# Antibody Fv variants against a Geovibrionaceae STAS domain-containing protein

The target is a STAS domain-containing protein from Geovibrionaceae.

Target sequence: MDIRAVDGRTIEITGNIKSLDDYDEIKNVSQSLVAKGADHITFNVLDSLSMVSSVIGYLIKLINVDNITIQVNVWDDRLYNLLDQLNLIELFNVHRK

Starting Fv, numbered sequentially along each chain: VH: QVQLVQSGAEVKKPGSSVKVSCKASGGTISNDFISWVRQAPGQGLEWMGWIIPLLGLANYAQKFQGRVIITADESSNTAYMELNSLKSEDTAVYYCAKMGGGDDDDDDDDFFVGLDIWGQGTMVTVSS VL: DIVLTQTPLSLPVSLGDQASISCRSSQSLPESRSIKTFHWYLQKPGQSPKLLIYKASNRFSGVPDRFSGSGSGTDFTLKISRVEAEDLGVYFCSQLVQIMRTTFGAGTKLELK

Predicted starting complex, target first:
Amino acid sequence: MDIRAVDGRTIEITGNIKSLDDYDEIKNVSQSLVAKGADHITFNVLDSLSMVSSVIGYLIKLINVDNITIQVNVWDDRLYNLLDQLNLIELFNVHRK
Amino acid sequence: QVQLVQSGAEVKKPGSSVKVSCKASGGTISNDFISWVRQAPGQGLEWMGWIIPLLGLANYAQKFQGRVIITADESSNTAYMELNSLKSEDTAVYYCAKMGGGDDDDDDDDFFVGLDIWGQGTMVTVSS
Amino acid sequence: DIVLTQTPLSLPVSLGDQASISCRSSQSLPESRSIKTFHWYLQKPGQSPKLLIYKASNRFSGVPDRFSGSGSGTDFTLKISRVEAEDLGVYFCSQLVQIMRTTFGAGTKLELK
Repeated sequence: MDIRAVDGRTIEITGNIKSLDDYDEIKNVSQSLVAKGADHITFNVLDSLSMVSSVIGYLIKLINVDNITIQVNVWDDRLYNLLDQLNLIELFNVHRK
Repeated sequence: QVQLVQSGAEVKKPGSSVKVSCKASGGTISNDFISWVRQAPGQGLEWMGWIIPLLGLANYAQKFQGRVIITADESSNTAYMELNSLKSEDTAVYYCAKMGGGDDDDDDDDFFVGLDIWGQGTMVTVSS
Repeated sequence: DIVLTQTPLSLPVSLGDQASISCRSSQSLPESRSIKTFHWYLQKPGQSPKLLIYKASNRFSGVPDRFSGSGSGTDFTLKISRVEAEDLGVYFCSQLVQIMRTTFGAGTKLELK
């Protein structure tokens, strides 16, 4: 998985979100934006077909504990279906691309 | 395959607390959702909450908010449910259960199929 | 909160009968999501609950083909074409709701007449 902040409120993710290292990278980049004053993060998830439970849990924490609004843009329908079957589409503000 | 083994039956006095363990074997549960579900004698199933053990992140049913604490010890591959201020109405079998994968290999449709692996249950009796 | 209402609560049968169990949700999800989040469990006497049907209609591993599930939106049905003794027990419907929370129906006890 590769990750970068494309601006002060947008993160781009390529490759599959599948490991604990992927969780750590997403957390670190997200926390960097929050530390710089972001109150919203858009995640552009270009390639991932899945999302491990630690990343799902981190996004829930961002929203419910840290009071950050998010949008998750998904390019792969398999990831959309995973989030839909967990009833997370509205919470994560998921948009198909 | 993952198996969930729970701690033994307990008898408690009203006003005390109980902590039930749920140890996994045959795989790690650190990246899973582990739910706790209870069943009073002759009654239905009641969902109490879940935990993601890696994060220590828990979510609770409103009925149990403030009385239940769900935790995990990643190093021992074990989840815990603690219920405080016990009442006679808390007499029940307490189950842990893992949310997990389906039958097979149709990748995206089978990621999360409900509570597919259950512990054997722990009877907790609250009596004076 | 979503409430699941099962009917009947008790279903007396003779072996070989067809059985039908209904579960109705108090709120509708989008139709496709309503299916993906809905499951059936069976608890046989003295045992833990076990997953029976997932995503409304898919039989879990080892479940005989006499079990079938159907439905969408707010109305779901479990059918057993010919009841066998091993099918006796309590059937629970469930739905995964917001923030991956689970709700259960009250259960339907399938028992001999």

All structures and binding outcomes described here come from computational models of the complex, not from measurement.

## 1. VH Phe112→Met and VL Val97→Thr

In the starting design, the initial template, VH Phe112 of CDR-H3 rests against target Leu82, Gln85 and Leu86, while VL Val97 of CDR-L3 only grazes target Leu86 and Asn87. The mutant is a poorer predicted binder and is set aside. VL Thr97 forms a backbone hydrogen bond to target Asn87, but VH Met112 merely brushes Gln85. Losing the aromatic cover over the target leucines is the likely cost, although the edits are not tested separately.

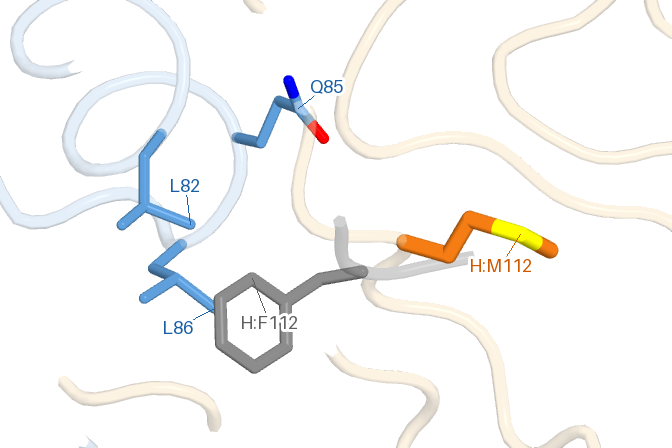
VH Phe112→Met beside target Leu82, Gln85 and Leu86, with the old side chain in gray, the new one in orange and target residues in blue. Here and below, any dashes link polar atoms that lie close in one sampled model; the text follows the consensus of the predictions, so the two can differ.

## 2. VH Asn31→Asp

VH Asn31, in CDR-H1, hydrogen-bonds to target Ser53 and Ser54. Its replacement gives a better predicted binder, which becomes the template. Aspartate keeps these bonds and also packs against both serines. They lie at the start of a helix, where a carboxylate is often a favorable hydrogen-bond acceptor, which may explain the gain.

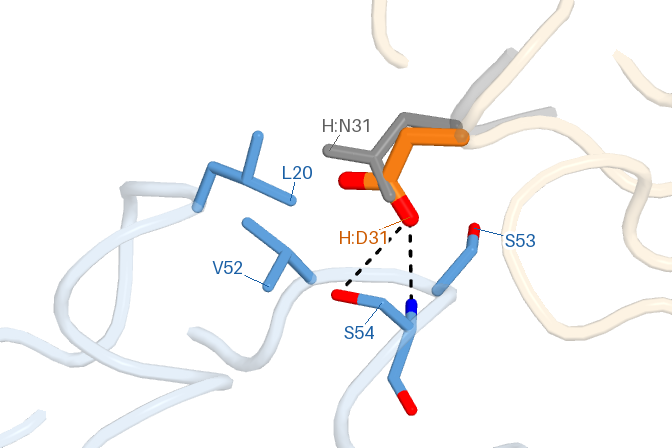
VH Asn31→Asp with target Leu20, Val52, Ser53 and Ser54.

## 3. VH Asp107→Tyr

VH Asp107 belongs to the acidic run of CDR-H3 and has no stable contact with the target. Predicted binding is essentially unchanged, so the template stays. The tyrosine reaches target Leu49 and Arg78, and VH Phe112 picks up target Gln85, but this added contact apparently brings little net benefit.

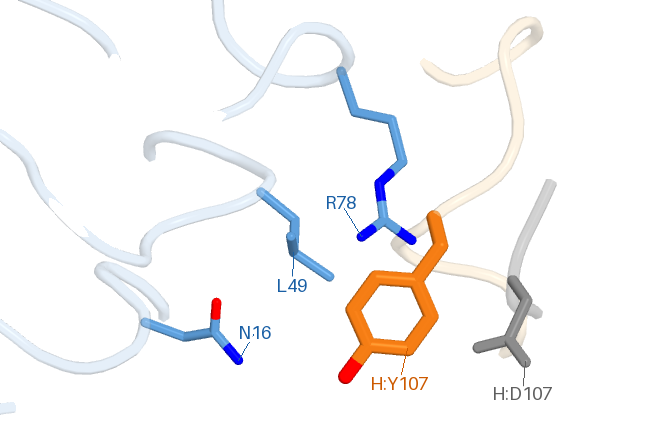
VH Asp107→Tyr near target Asn16, Leu49 and Arg78, with the old binder overlaid on the new pose.

## 4. VL Leu96→Tyr and VL Gln98→Arg

In CDR-L3, VL Leu96 lies against target Leu86 and makes a backbone hydrogen bond to Asn87, a target loop residue that VL Gln98 barely reaches. This mutant is a far poorer predicted binder and is dropped. No reliable pose emerges. The larger side chains may crowd this part of the target, but neither can be singled out.

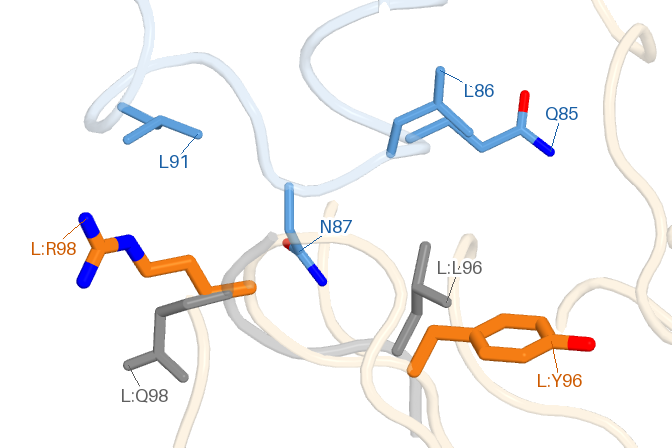
VL Leu96→Tyr and Gln98→Arg with target Gln85, Leu86, Asn87 and Leu91.

## 5. VL Ile99→Val

VL Ile99, also in CDR-L3, contacts target Ile60. The mutant is neither a better nor a poorer predicted binder, and the template is retained. Valine touches both Ile60 and Leu91 of the target, while VH Phe112 trades target Leu82 for Gln85. Either branched aliphatic residue seems to suit this hydrophobic surface.

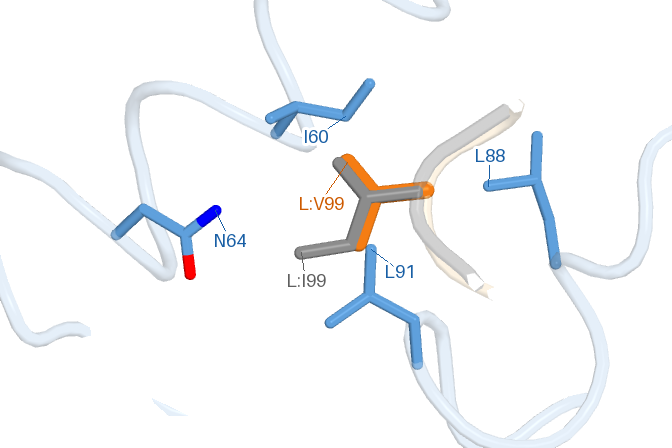
VL Ile99→Val with target Ile60, Asn64, Leu88 and Leu91.

## 6. VH Leu54→Met and VH Leu55→Phe

In CDR-H2, VH Leu54 touches target Leu20, and VH Leu55 sits against target Tyr23, Ser54 and Gly57. Changing both yields a much poorer predicted binder, which is discarded. The complex cannot be modelled with confidence. A ring may fit badly where leucine nestles against the helix at target Gly57, though the methionine could also contribute.

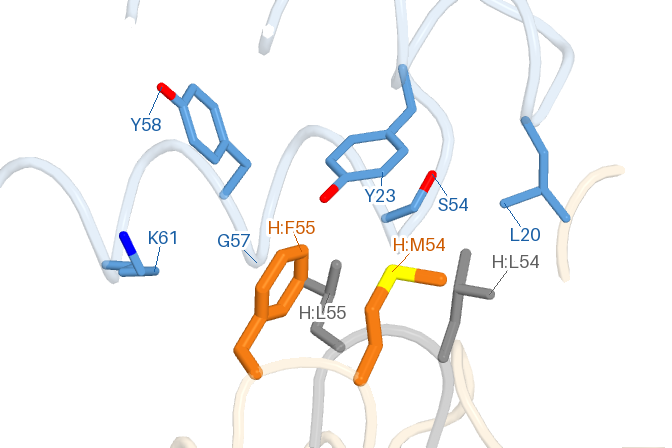
VH Leu54→Met and Leu55→Phe with target Leu20, Tyr23, Ser54, Gly57, Tyr58 and Lys61.

## 7. VH Asp31→His and VH Leu55→Gln

VH Asp31 binds target Ser53 and Ser54, and VH Leu55 covers target Tyr23, Ser54 and Gly57. The result is a poorer predicted binder, and neither edit is kept. Histidine retains the backbone bond to target Ser53 and touches Val52, but loses the bonds to Ser54. Glutamine also leaves that serine, keeping target Tyr23 and Gly57. New packing by VH Ile52 and Leu54 on the serines apparently cannot offset the lost bonds, the more polar residue at VH 55, or both.

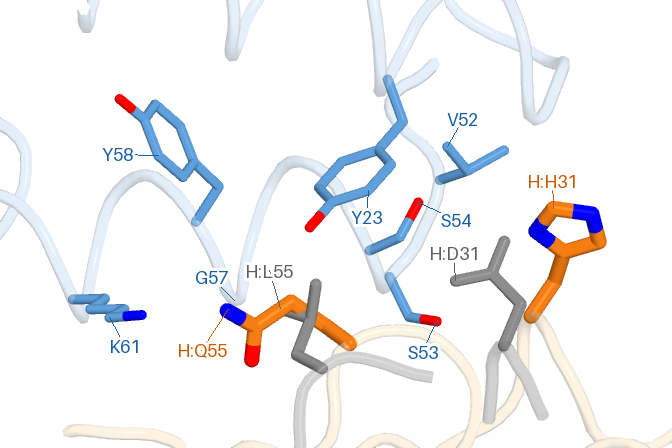
VH Asp31→His and Leu55→Gln with target Tyr23, Val52, Ser53, Ser54 and Gly57.

## 8. VH Phe33→Met and VL Lys36→Asn

VH Phe33 of CDR-H1 packs against target Ser53 and Ile56. VL Lys36 of CDR-L1 forms a salt bridge with target Asp84, hydrogen-bonds to Asn81 and leans on Gln85. The mutant, a far poorer predicted binder, is rejected. It has no dependable pose. Methionine lacks the flat ring, and asparagine lacks lysine's reach and charge, so either loss could be responsible.

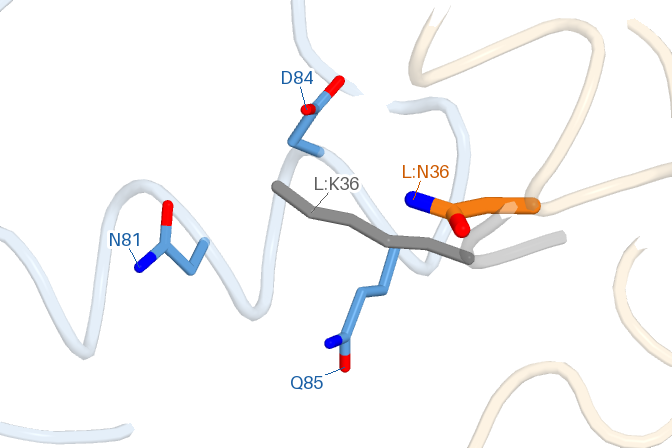
VL Lys36→Asn with target Asn81, Asp84 and Gln85.

## 9. VL Val97→Gly and VL Met100→Leu

VL Val97 only skims target Leu86 and Asn87, whereas VL Met100 packs against target Leu86 and Leu88. Together the edits make a better predicted binder, and both enter the template. The new residues keep the same partners, while VH Leu57 loses target Ile60 and VL Thr37 loses target Gln85. These contacts do not explain the gain. Glycine may relax CDR-L3, or the less flexible leucine may fit its hydrophobic neighbors better.

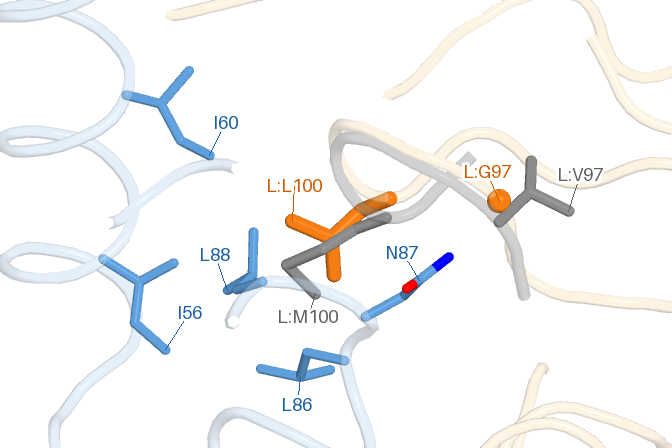
VL Val97→Gly and Met100→Leu with target Ile56, Ile60, Leu86, Asn87 and Leu88.

## 10. VH Asp104→Pro and VH Gly114→Ala

Neither of these CDR-H3 residues makes lasting contact with the target. The mutant is a poorer predicted binder, leaving the template as it is. The new residues also stay clear of the target, but VH Phe112 loses target Leu82 and Leu86, and VL Lys55 loses its hydrogen bond to target Gln85. VH Val113 now meets target Leu86. Both edits restrict the backbone and plausibly shift the loop.

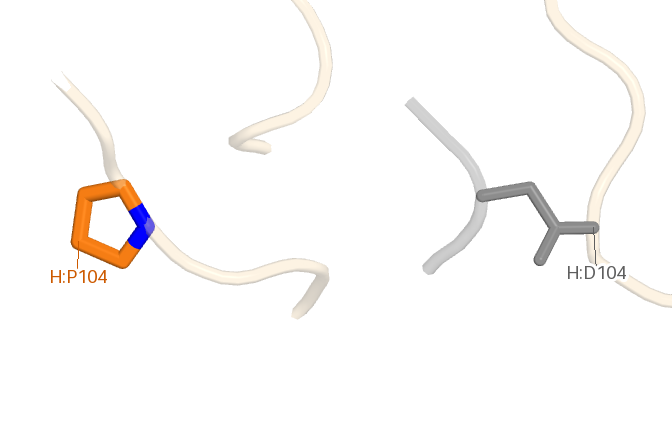
VH Asp104→Pro, with the old binder overlaid on the new pose and no target residue close enough to draw.

## 11. VH Val113→Ser

In the template, VH Val113 follows the two CDR-H3 phenylalanines and has no persistent target contact. Serine here produces a much poorer predicted binder and is not adopted. No trustworthy pose is obtained, and direct contacts offer no explanation. The valine may provide hydrophobic support that holds the phenylalanines in position.

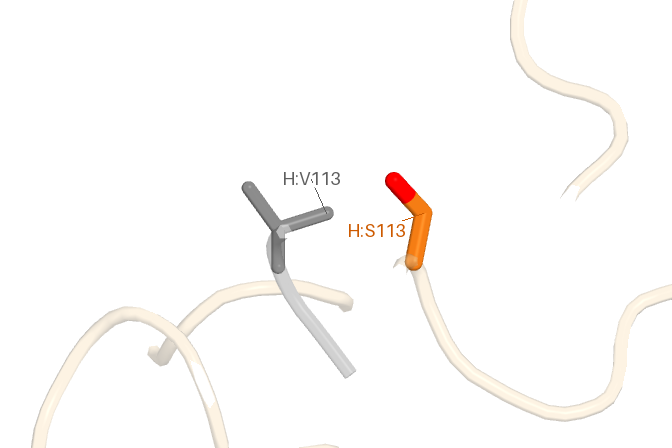
VH Val113→Ser, with no target residue close enough to draw.

## 12. VH Thr28→Ser

VH Thr28, in CDR-H1, does not steadily engage the target. The mutant is about as good a predicted binder as the template, which stands. Serine makes no stable contact either, so the missing methyl group probably matters little.

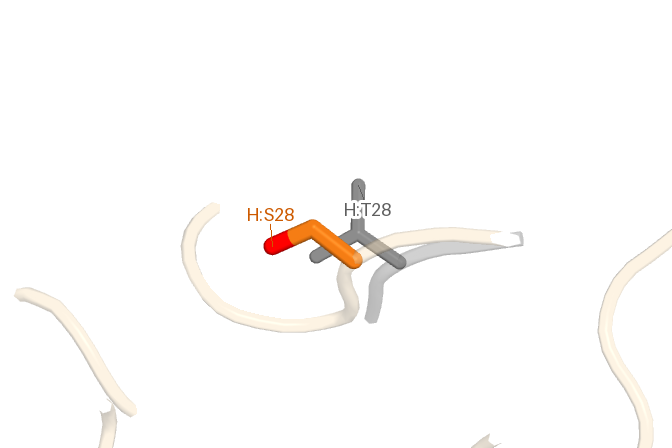
VH Thr28→Ser, with no target residue near enough to show.

## 13. VH Gly56→Asp and VL Ile99→Val

VH Gly56 of CDR-H2 has no regular target partner, and VL Ile99 rests on target Ile60. A better predicted binder results, and both edits are carried forward. Valine keeps its contact with target Ile60, while aspartate forms no steady contact. Since the valine alone is neutral in mutant 5, VH Asp56 is the likelier contributor, although that comparison uses an earlier template. The contacts reveal no mechanism.

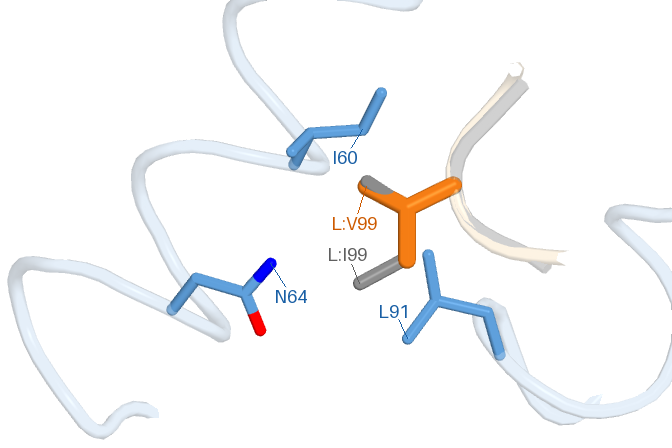
VL Ile99→Val with target Ile60, Asn64 and Leu91.

## 14. VH Ile52→His

VH Ile52, in CDR-H2, lies against target Ser53 and Ser54. With histidine, the Fv is a better predicted binder and becomes the template. The ring keeps both contacts and adds a hydrogen bond to target Ser53. VH Leu57 and VL Leu100 also gain contact with target Ile60. A side chain that can both pack and hydrogen-bond probably suits the serines better than a purely nonpolar one.

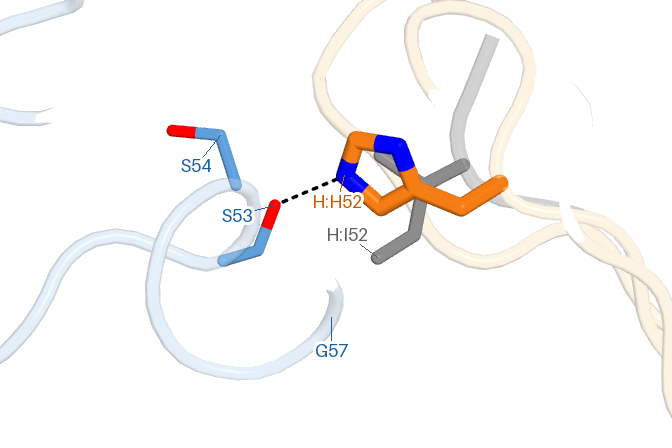
VH Ile52→His with target Ser53, Ser54 and Gly57.

## 15. VL Gly97→Phe

In the current template, the backbone of VL Gly97 hydrogen-bonds to target Asn87. This edit gives a poorer predicted binder, so glycine remains. Phenylalanine scarcely touches that asparagine, and VL Val99 loses target Ile60. The bulky residue probably displaces CDR-L3, consistent with the gain in mutant 9, which carries glycine here.

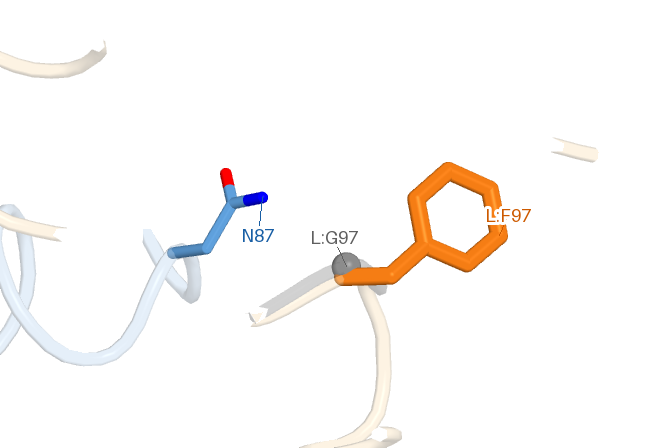
VL Gly97→Phe with target Asn87.

## 16. VH Asp104→Pro

VH Asp104 has no steady contact with the target and is now edited alone. The mutant is a comparable predicted binder and does not replace the template. Proline likewise makes no stable contact. This points to VH Gly114→Ala, or the combination, as the problem in mutant 10, although the templates differ.

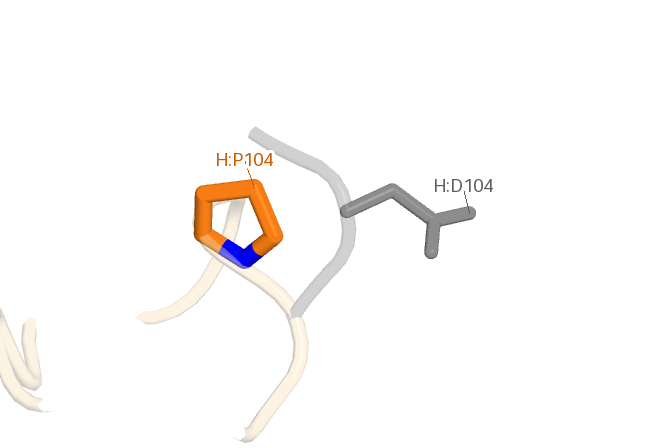
VH Asp104→Pro, with the old binder superposed on the new pose and no target residue within drawing range.

## 17. VH Leu55→Phe and VH Leu57→Val

VH Leu55 contacts target Tyr23, Ser54 and Gly57, and VH Leu57 spans target Gly57, Ile60 and Lys61. The pair makes a far poorer predicted binder and is not retained. Phenylalanine adds target Tyr58, but the shorter valine keeps only Lys61. Despite some new contacts elsewhere, VH Asp31 loses its packing on target Leu20 and Ser54 and its bond to the Ser54 backbone. The VH loops seem to sit differently on the helix. VH Phe55 is shared with mutant 6 and is therefore suspect, though never isolated.

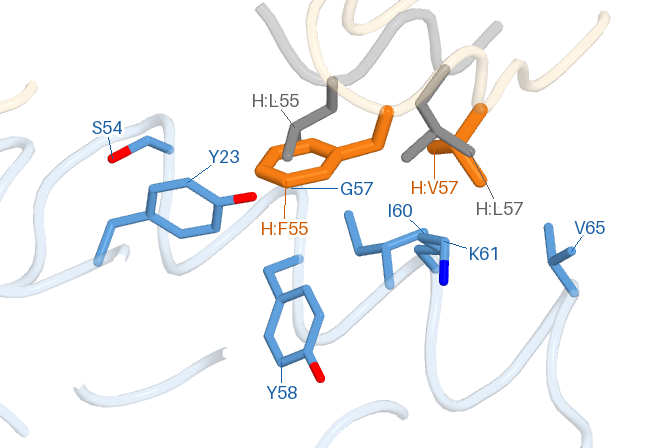
VH Leu55→Phe and Leu57→Val with target Tyr23, Ser54, Gly57, Tyr58, Ile60 and Lys61.

## What the predictions favor

Mutant 14 is the best design overall and a far better predicted binder than the start, with a confidently modelled interface. It carries VH Asn31→Asp, Ile52→His and Gly56→Asp, together with VL Val97→Gly, Ile99→Val and Met100→Leu.

Final sequence: VH: QVQLVQSGAEVKKPGSSVKVSCKASGGTISDDFISWVRQAPGQGLEWMGWIHPLLDLANYAQKFQGRVIITADESSNTAYMELNSLKSEDTAVYYCAKMGGGDDDDDDDDFFVGLDIWGQGTMVTVSS VL: DIVLTQTPLSLPVSLGDQASISCRSSQSLPESRSIKTFHWYLQKPGQSPKLLIYKASNRFSGVPDRFSGSGSGTDFTLKISRVEAEDLGVYFCSQLGQVLRTTFGAGTKLELK

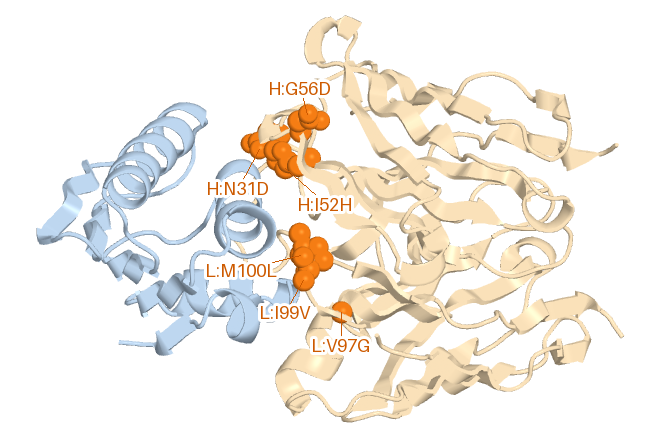
The whole final complex, with the target in pale blue, the binder in pale orange and side chains that differ from the start as orange spheres.

At target Ser53 and Ser54, the predictions favor hydrogen-bonding partners: VH Asp31 and His52, each an improvement on its own. The adjoining surface of target Tyr23, Ile56, Gly57 and Ile60 takes nonpolar side chains, with rings at VH 33 and 50 and leucines at VH 54, 55 and 57.

Target Leu82, Leu86, Leu88 and Leu91 also call for hydrophobic cover, supplied by VH Phe111 and Phe112 and by VL Leu96, Val99 and Leu100. The polar rim is met by positive charges, with VL Arg33 pairing with target Asp84 and Glu90, and VL Lys36 with Asp84. VL Lys55 hydrogen-bonds to target Gln85, and the backbones of VL Leu96 and Gly97 to target Asn87.

The predictions argue against bulk at VL 97 and against serine in place of VH Val113, even though that valine has no steady target contact. On evidence from paired edits only, they also discourage replacing VH Leu55, enlarging VL 96 and 98, giving up VH Phe33, Phe112 or Gly114, and removing the charge of VL Lys36.